# Mutating an antibody Fv against a SpoIIAA-like protein

The target was a SpoIIAA-like protein from Hyphomicrobiales: MPLHIDIDHDQRLVRTTASGLIFLKDVLDYLDTVATRDVMAYAKLFDATRAEFSLSDDDMMVLGARVSAYAEMDPRGPIALIVASDTAEDLGRRYANLGGAARPLKIFRKIDDGWKWLQAEAKS

The starting Fv, numbered sequentially along each chain, was: VH: EVQLVESGGGLVQPGGSLRLSCAASGFTSRNPETHWVRQAPGKGLEWVAVIFSGFGIIAYADSVKGRFTISADTSKNTAYLQMNSLRAEDTAVYYCARPDAKILFYAGYWGQGTLVTVSS VL: DIQMTQSPSSLSASVGDRVTITCRASQDISKHLAWYQQKPGKAPKLLIYSASKLASGVPSRFSGSGSGTDFTLTISSLQPEDFATYYCQQNLGLSRTFGQGTKVEIK

Folding the sequences together gives this model.
């Protein structure tokens, strides 16, 4: 149960909680879910504070390729990524730069700050 | 109509070079994902290479790394496979393949294949 | 690289038979697996994507199941046009490794 995804259609929000060790397959499953559930335009609140990511440089290339394909789709839903460590923050910054992504992605240490930022993005 | 057409196959001596082309029509992607897959006579499918054209993300099978180069010209909607230092075991039908726009990352469209024969 | 092992390498069956082909990945690939059908002299045709989803135009007698390392392609009632070679392919990484194939022949 490394990723728990809760889709709130009323708020147009995807809440995701990651816990334990997260591999490439788990991140790809998340991306596939967002795409197949047709919620790519929704805001994403991604709580990774209880997770550790096991992603190699090759895995990051795979993610770059996948993100670039999704970027051709029209939705530009913002992503707030919540982390608890410098290691997770560095990985999140690498992810933010992948695939020429057009959607806003910002990293926070507190979930409430991420939520406030998402609300501000929804109003623009 | 969506279509992929390979060309450039033929007979070549060991150590020689060939350039294959995969011309695409009817696709709307600006950053196409294109694969080359080969099949030696009487054998199974072997993945060779991929290019994600818009961002220059490329990968090769170990069996061809250093000898083959995949590239793309997005203005011509064409991908290429430059094959150098060819060996007898490179003899195969070479297919290009692309995903369907609705079924990302899975090769729903394939060309007819072009035969490469590496022989003395 | 992720290795894909198919079983059996070939089988003989009659029209109407239930046919099952298996594929094992050398590591956990979740549901990132495809099945292809290939007839002699033709390009492969996508049957199943994401382990269990039918590609467009594929008859409902085809089904896929499994997750993780063990996957199955099932043909519930074999038809004359289903005699072909079947390949699984992992779709987790940039490389897209195929299984060695399973030839389904007329008994």

All structures and mutation effects described here were predicted by computation, not measured in experiments.

## Trial 1

Light S30K was a large step backward from the parent sequence in predicted binding. The serine had rested against target K25 and hydrogen-bonded to target D29, whereas the mutant could not be placed reliably on the target. A lysine may have been too long for this spot, or repelled by target K25.

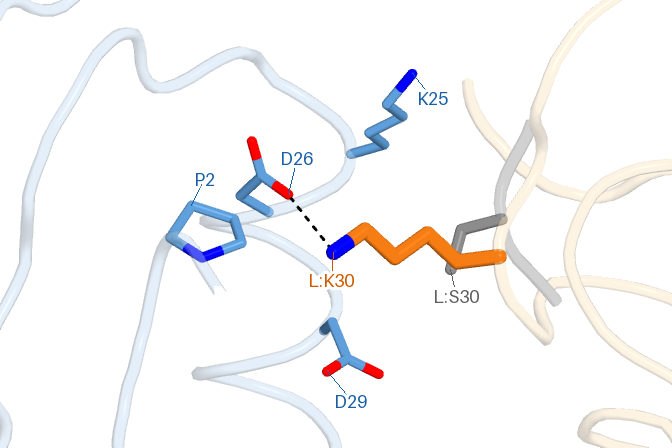
Light S30K is shown near target K25 and D29, with the old side chain gray, the new one orange and target residues blue. Here and below, any dashes link polar atoms that lie close in one sampled model; some don't hold up in repeat predictions, and the text doesn't count them.

## Trial 2

With heavy L104I, light S30E and light K31Y, the modelled grip was far looser than before. Heavy L104 had lain against target Y70 and M73, light S30 had bonded to target D29, and light K31 had grazed that aspartate. No trustworthy complex emerged. Glutamate beside target D29 plausibly caused repulsion, though its effect was not isolated.

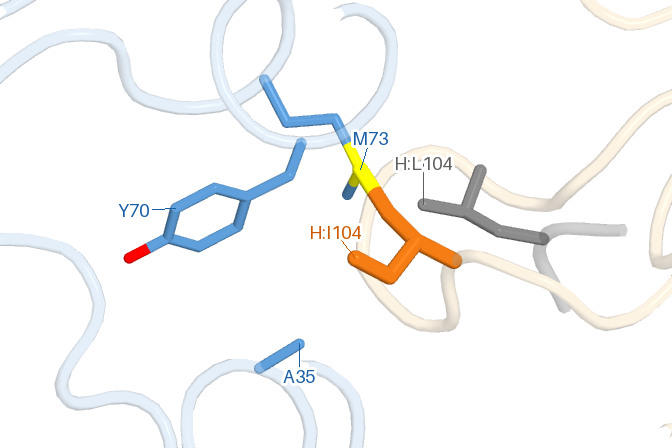
Heavy L104I is shown with target A35, Y70 and M73.

## Trial 3

The combination of heavy R30K, light S30E and light G93H was predicted to be strongly affinity-lowering. Heavy R30 had made a backbone hydrogen bond with target E72, and light G93 had just reached target V62. The new arrangement was uncertain, but light S30E was again a suspect, since it put an acid where serine had bonded to target D29.

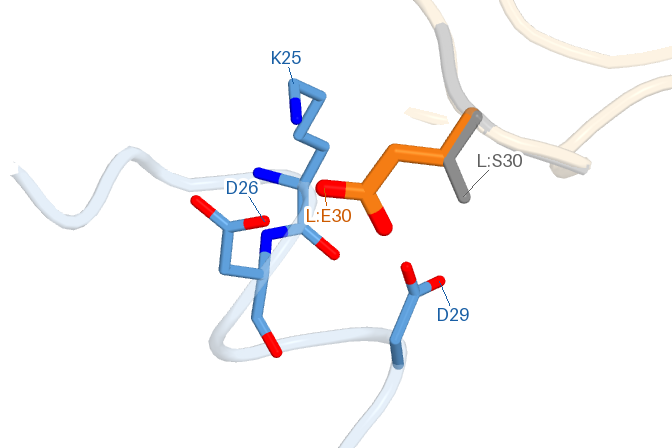
Light S30E is overlaid on the parent's pose beside target K25, D26 and D29.

## Trial 4

In computed binding, heavy I57G with light D28Y and S30A fell far behind the parent sequence. The mutations removed an isoleucine that had covered target M61, G64 and A65, an aspartate paired with target K25, and a hydroxyl bonded to target D29. Any of these losses could have mattered, and the variant found no dependable binding position.

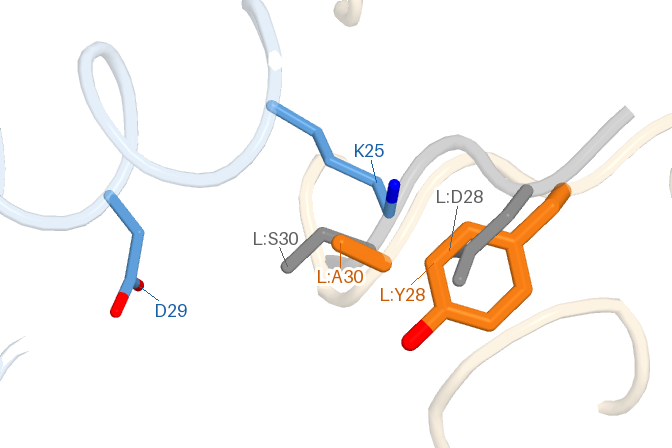
Light S30A and D28Y are shown with target K25 and D29.

## Trial 5

The light G93M variant's predicted grip was about as tight as before. Where glycine had only brushed target V62, methionine settled against target L24, D58 and V62. The added contact brought no clear benefit, perhaps because ordering a flexible side chain offset the gain. Glycine was retained.

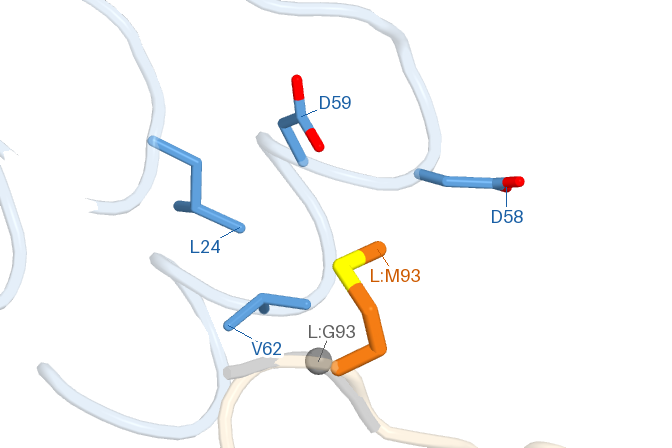
Light G93M is shown among target L24, D58, D59 and V62.

## Trial 6

Heavy F105I with light D28Y and K31L was predicted to lower affinity sharply. The ring of heavy F105 had sat against target R66, A69 and Y70, while light D28 had paired with target K25 and light K31 had skimmed target D29. Losing the ring or the charge pair could explain the result, but the new complex was too uncertain to tell.

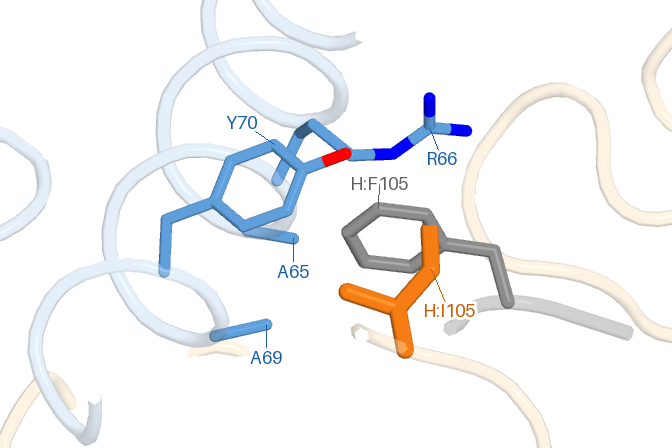
Heavy F105I is shown with target R66, A69 and Y70.

## Trial 7

Heavy F52L was a major setback for modelled binding. Phenylalanine had pressed against target A65, and leucine touched both that alanine and target S68, so the contacts alone did not explain the drop. A flat ring may cover this stretch of helix better than a branched side chain.

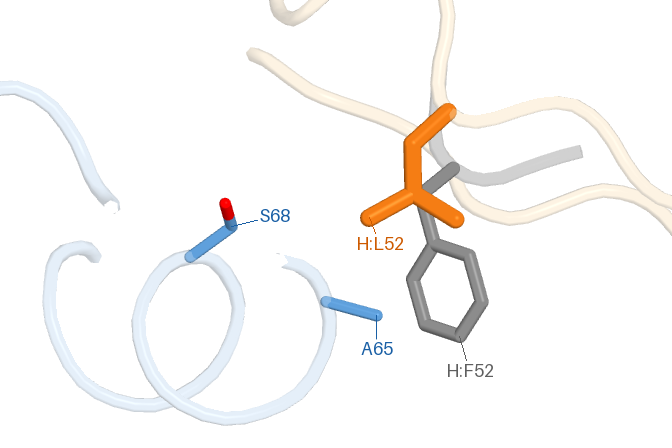
Heavy F52L is shown beside target A65 and S68.

## Trial 8

The variant carrying heavy F55W, heavy I57V and light S30N had a looser predicted hold than the parent sequence. Tryptophan kept the contacts with target S68 and G99 and spread onto G64, A65 and L98. Valine retained target M61 and A65 but lost G64, and asparagine stayed against target K25 without bonding to D29. Those losses may have outweighed the larger ring's reach, or the ring itself may have fitted poorly.

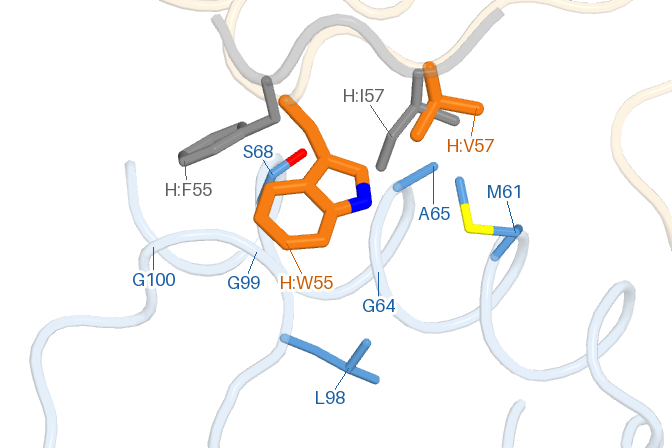
Heavy F55W and I57V are shown with target M61, G64, A65, S68, L98 and G99.

## Trial 9

Light D28L was computed to be affinity-lowering. Leucine still leaned on target K25, as aspartate had, but could not form the salt bridge. Because contact survived while the charge vanished, this single mutation suggested that the electrostatic pairing was what made aspartate useful.

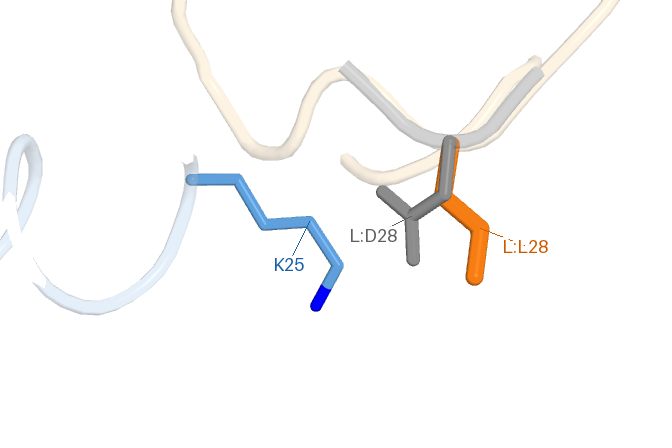
Light D28L is shown next to target K25.

## Trial 10

For predicted binding, heavy S29T was neither a clear gain nor a clear loss. Serine and threonine both carry a hydroxyl, and each hydrogen-bonded to target E72. The extra methyl group apparently mattered little, and the parent sequence stayed unchanged.

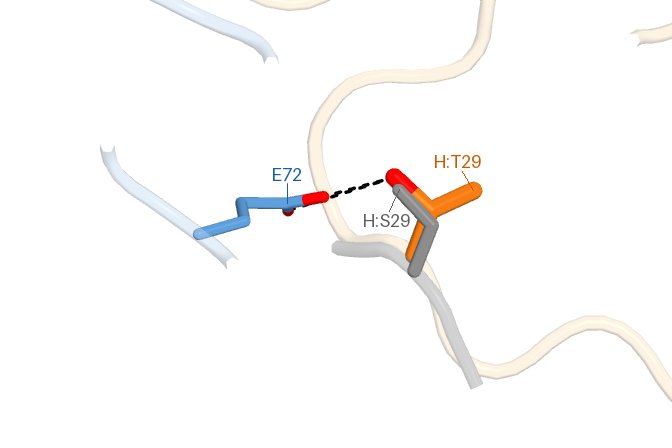
Heavy S29T is shown next to target E72.

## Trial 11

Heavy F105Y with light D28T and L94I loosened the modelled grip greatly. The original residues had met target R66, A69 and Y70, target K25, and target M61 and V62, respectively. The variant's placement was unresolved. Removing the charge at light 28 probably hurt, as in trial 9, while the added ring hydroxyl and altered branching may have disturbed the packing.

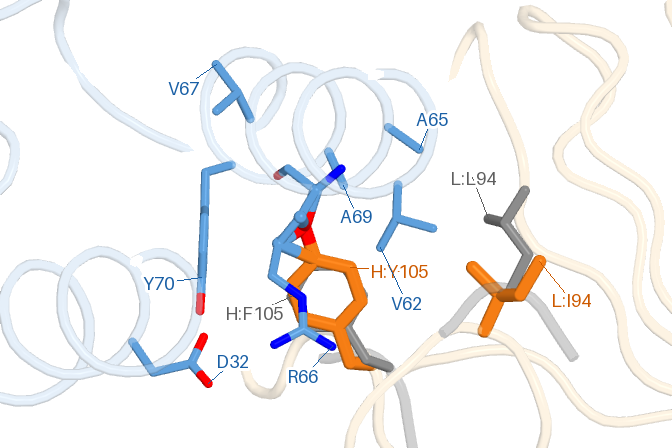
Heavy F105Y and light L94I are shown with target V62, R66, A69 and Y70.

## Trial 12

Heavy F55L was predicted to be affinity-enhancing. Phenylalanine had contacted target S68 and G99, whereas leucine kept only S68, so the contacts offered no direct explanation. A smaller hydrophobic side chain may have sat more comfortably against the helix. This variant became the parent sequence.

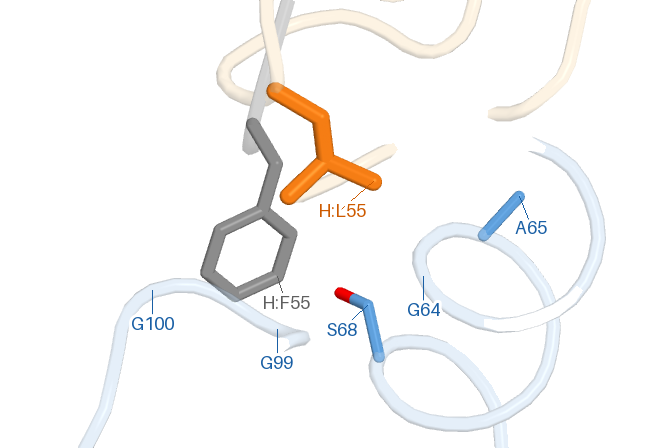
Heavy F55L is shown near target G64, A65, S68 and G99.

## Trial 13

Together, heavy N31L, heavy A107G and light H32W improved on the parent sequence in computed binding. Tryptophan preserved histidine's contact with target L28 and hydrogen bond to D29, and also reached target D32 and R66. Neighbouring light K31 gained packing and a salt bridge with target D32.

Heavy L31 gave up asparagine's hydrogen bonding to target E72 and only grazed it and S68, while heavy 107 made no lasting target contact in either form. The broad indole ring was a plausible source of the gain, but no mutation was tested alone. All three were carried forward.

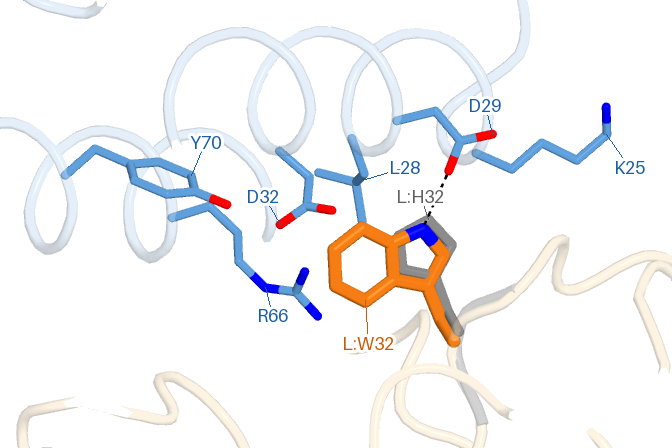
Light H32W is shown among target L28, D29, D32 and R66.

## Trial 14

The heavy F105E variant's expected grip was looser than before. Phenylalanine had rested on target R66, A69 and Y70, but glutamate made no stable contact, even with the oppositely charged arginine. Light W32 also lost touch with target R66, and a new salt bridge from light K53 to target D32 evidently did not compensate. The site seemed to prefer a nonpolar ring to a complementary charge.

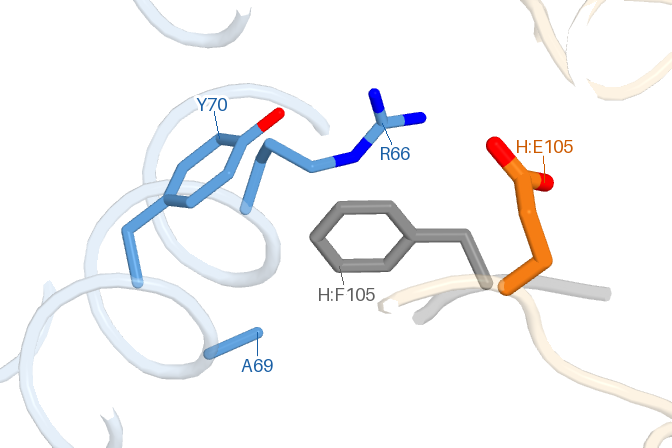
Heavy F105E is shown with target R66, A69 and Y70.

## Trial 15

Light N91R set predicted binding far back from the parent sequence. Asparagine had hydrogen-bonded to target R66 through both backbone and side chain, whereas arginine placed a positive charge beside it. Nearby, heavy L104 moved from target Y70 and M73 to T36, and heavy F105 exchanged target R66 for M73. Repulsion and added bulk probably unsettled this heavy-chain loop.

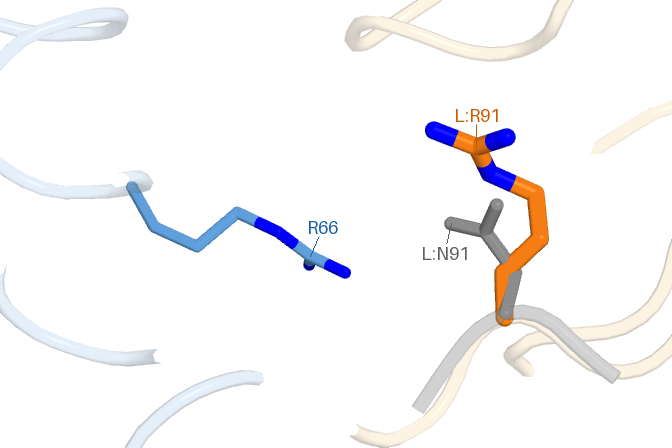
Light N91R is shown next to target R66.

## The resulting design

The best design came from trial 13 and carried heavy N31L, F55L and A107G with light H32W. Its interface was modelled with confidence, and it was predicted to bind far better than the starting Fv.

Its sequence was: VH: EVQLVESGGGLVQPGGSLRLSCAASGFTSRLPETHWVRQAPGKGLEWVAVIFSGLGIIAYADSVKGRFTISADTSKNTAYLQMNSLRAEDTAVYYCARPDAKILFYGGYWGQGTLVTVSS VL: DIQMTQSPSSLSASVGDRVTITCRASQDISKWLAWYQQKPGKAPKLLIYSASKLASGVPSRFSGSGSGTDFTLTISSLQPEDFATYYCQQNLGLSRTFGQGTKVEIK

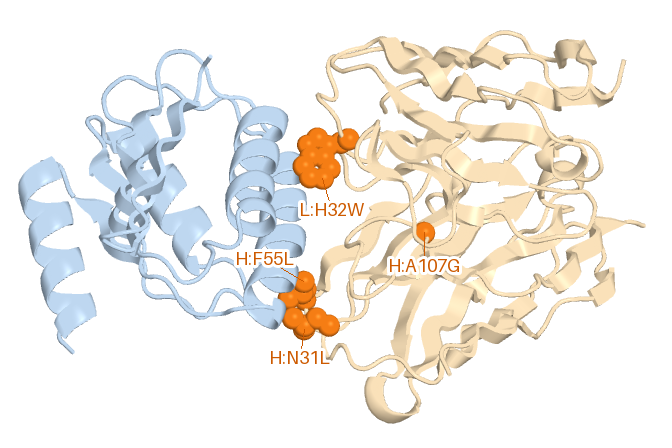
The whole final complex is shown with the target pale blue, the binder pale orange and side chains that differ from the start as orange spheres.

## What this target wants from a binder

Along the target's charged helical stretch from K25 to D32, the predictions favored a complementary CDR-L1: an acid at light 28, a small hydrogen-bonding serine at light 30 and, in the best combination, lysine at light 31 beside tryptophan at light 32. Target R66 was better served by neutral, polar light N91 than by arginine.

Across the target's helical surface from M61 to M73, the models favored hydrophobic side chains of particular shapes: phenylalanine at heavy 52 and 105, but leucine at heavy 55. Heavy I57, heavy L104 and light L94 also covered this surface, and light L92 met target L24 and K25, though none was tested alone. Either serine or threonine at heavy 29 supplied a hydrogen bond to target E72, supported by a backbone bond involving heavy R30.

The predictions argued against long charged residues at light 30, losing the acid at light 28, adding positive charge at light 91, and removing the rings at heavy 52 or 105. They also gave no reason to pursue contact for its own sake, since a side chain that touched more of the target did not reliably make a better design.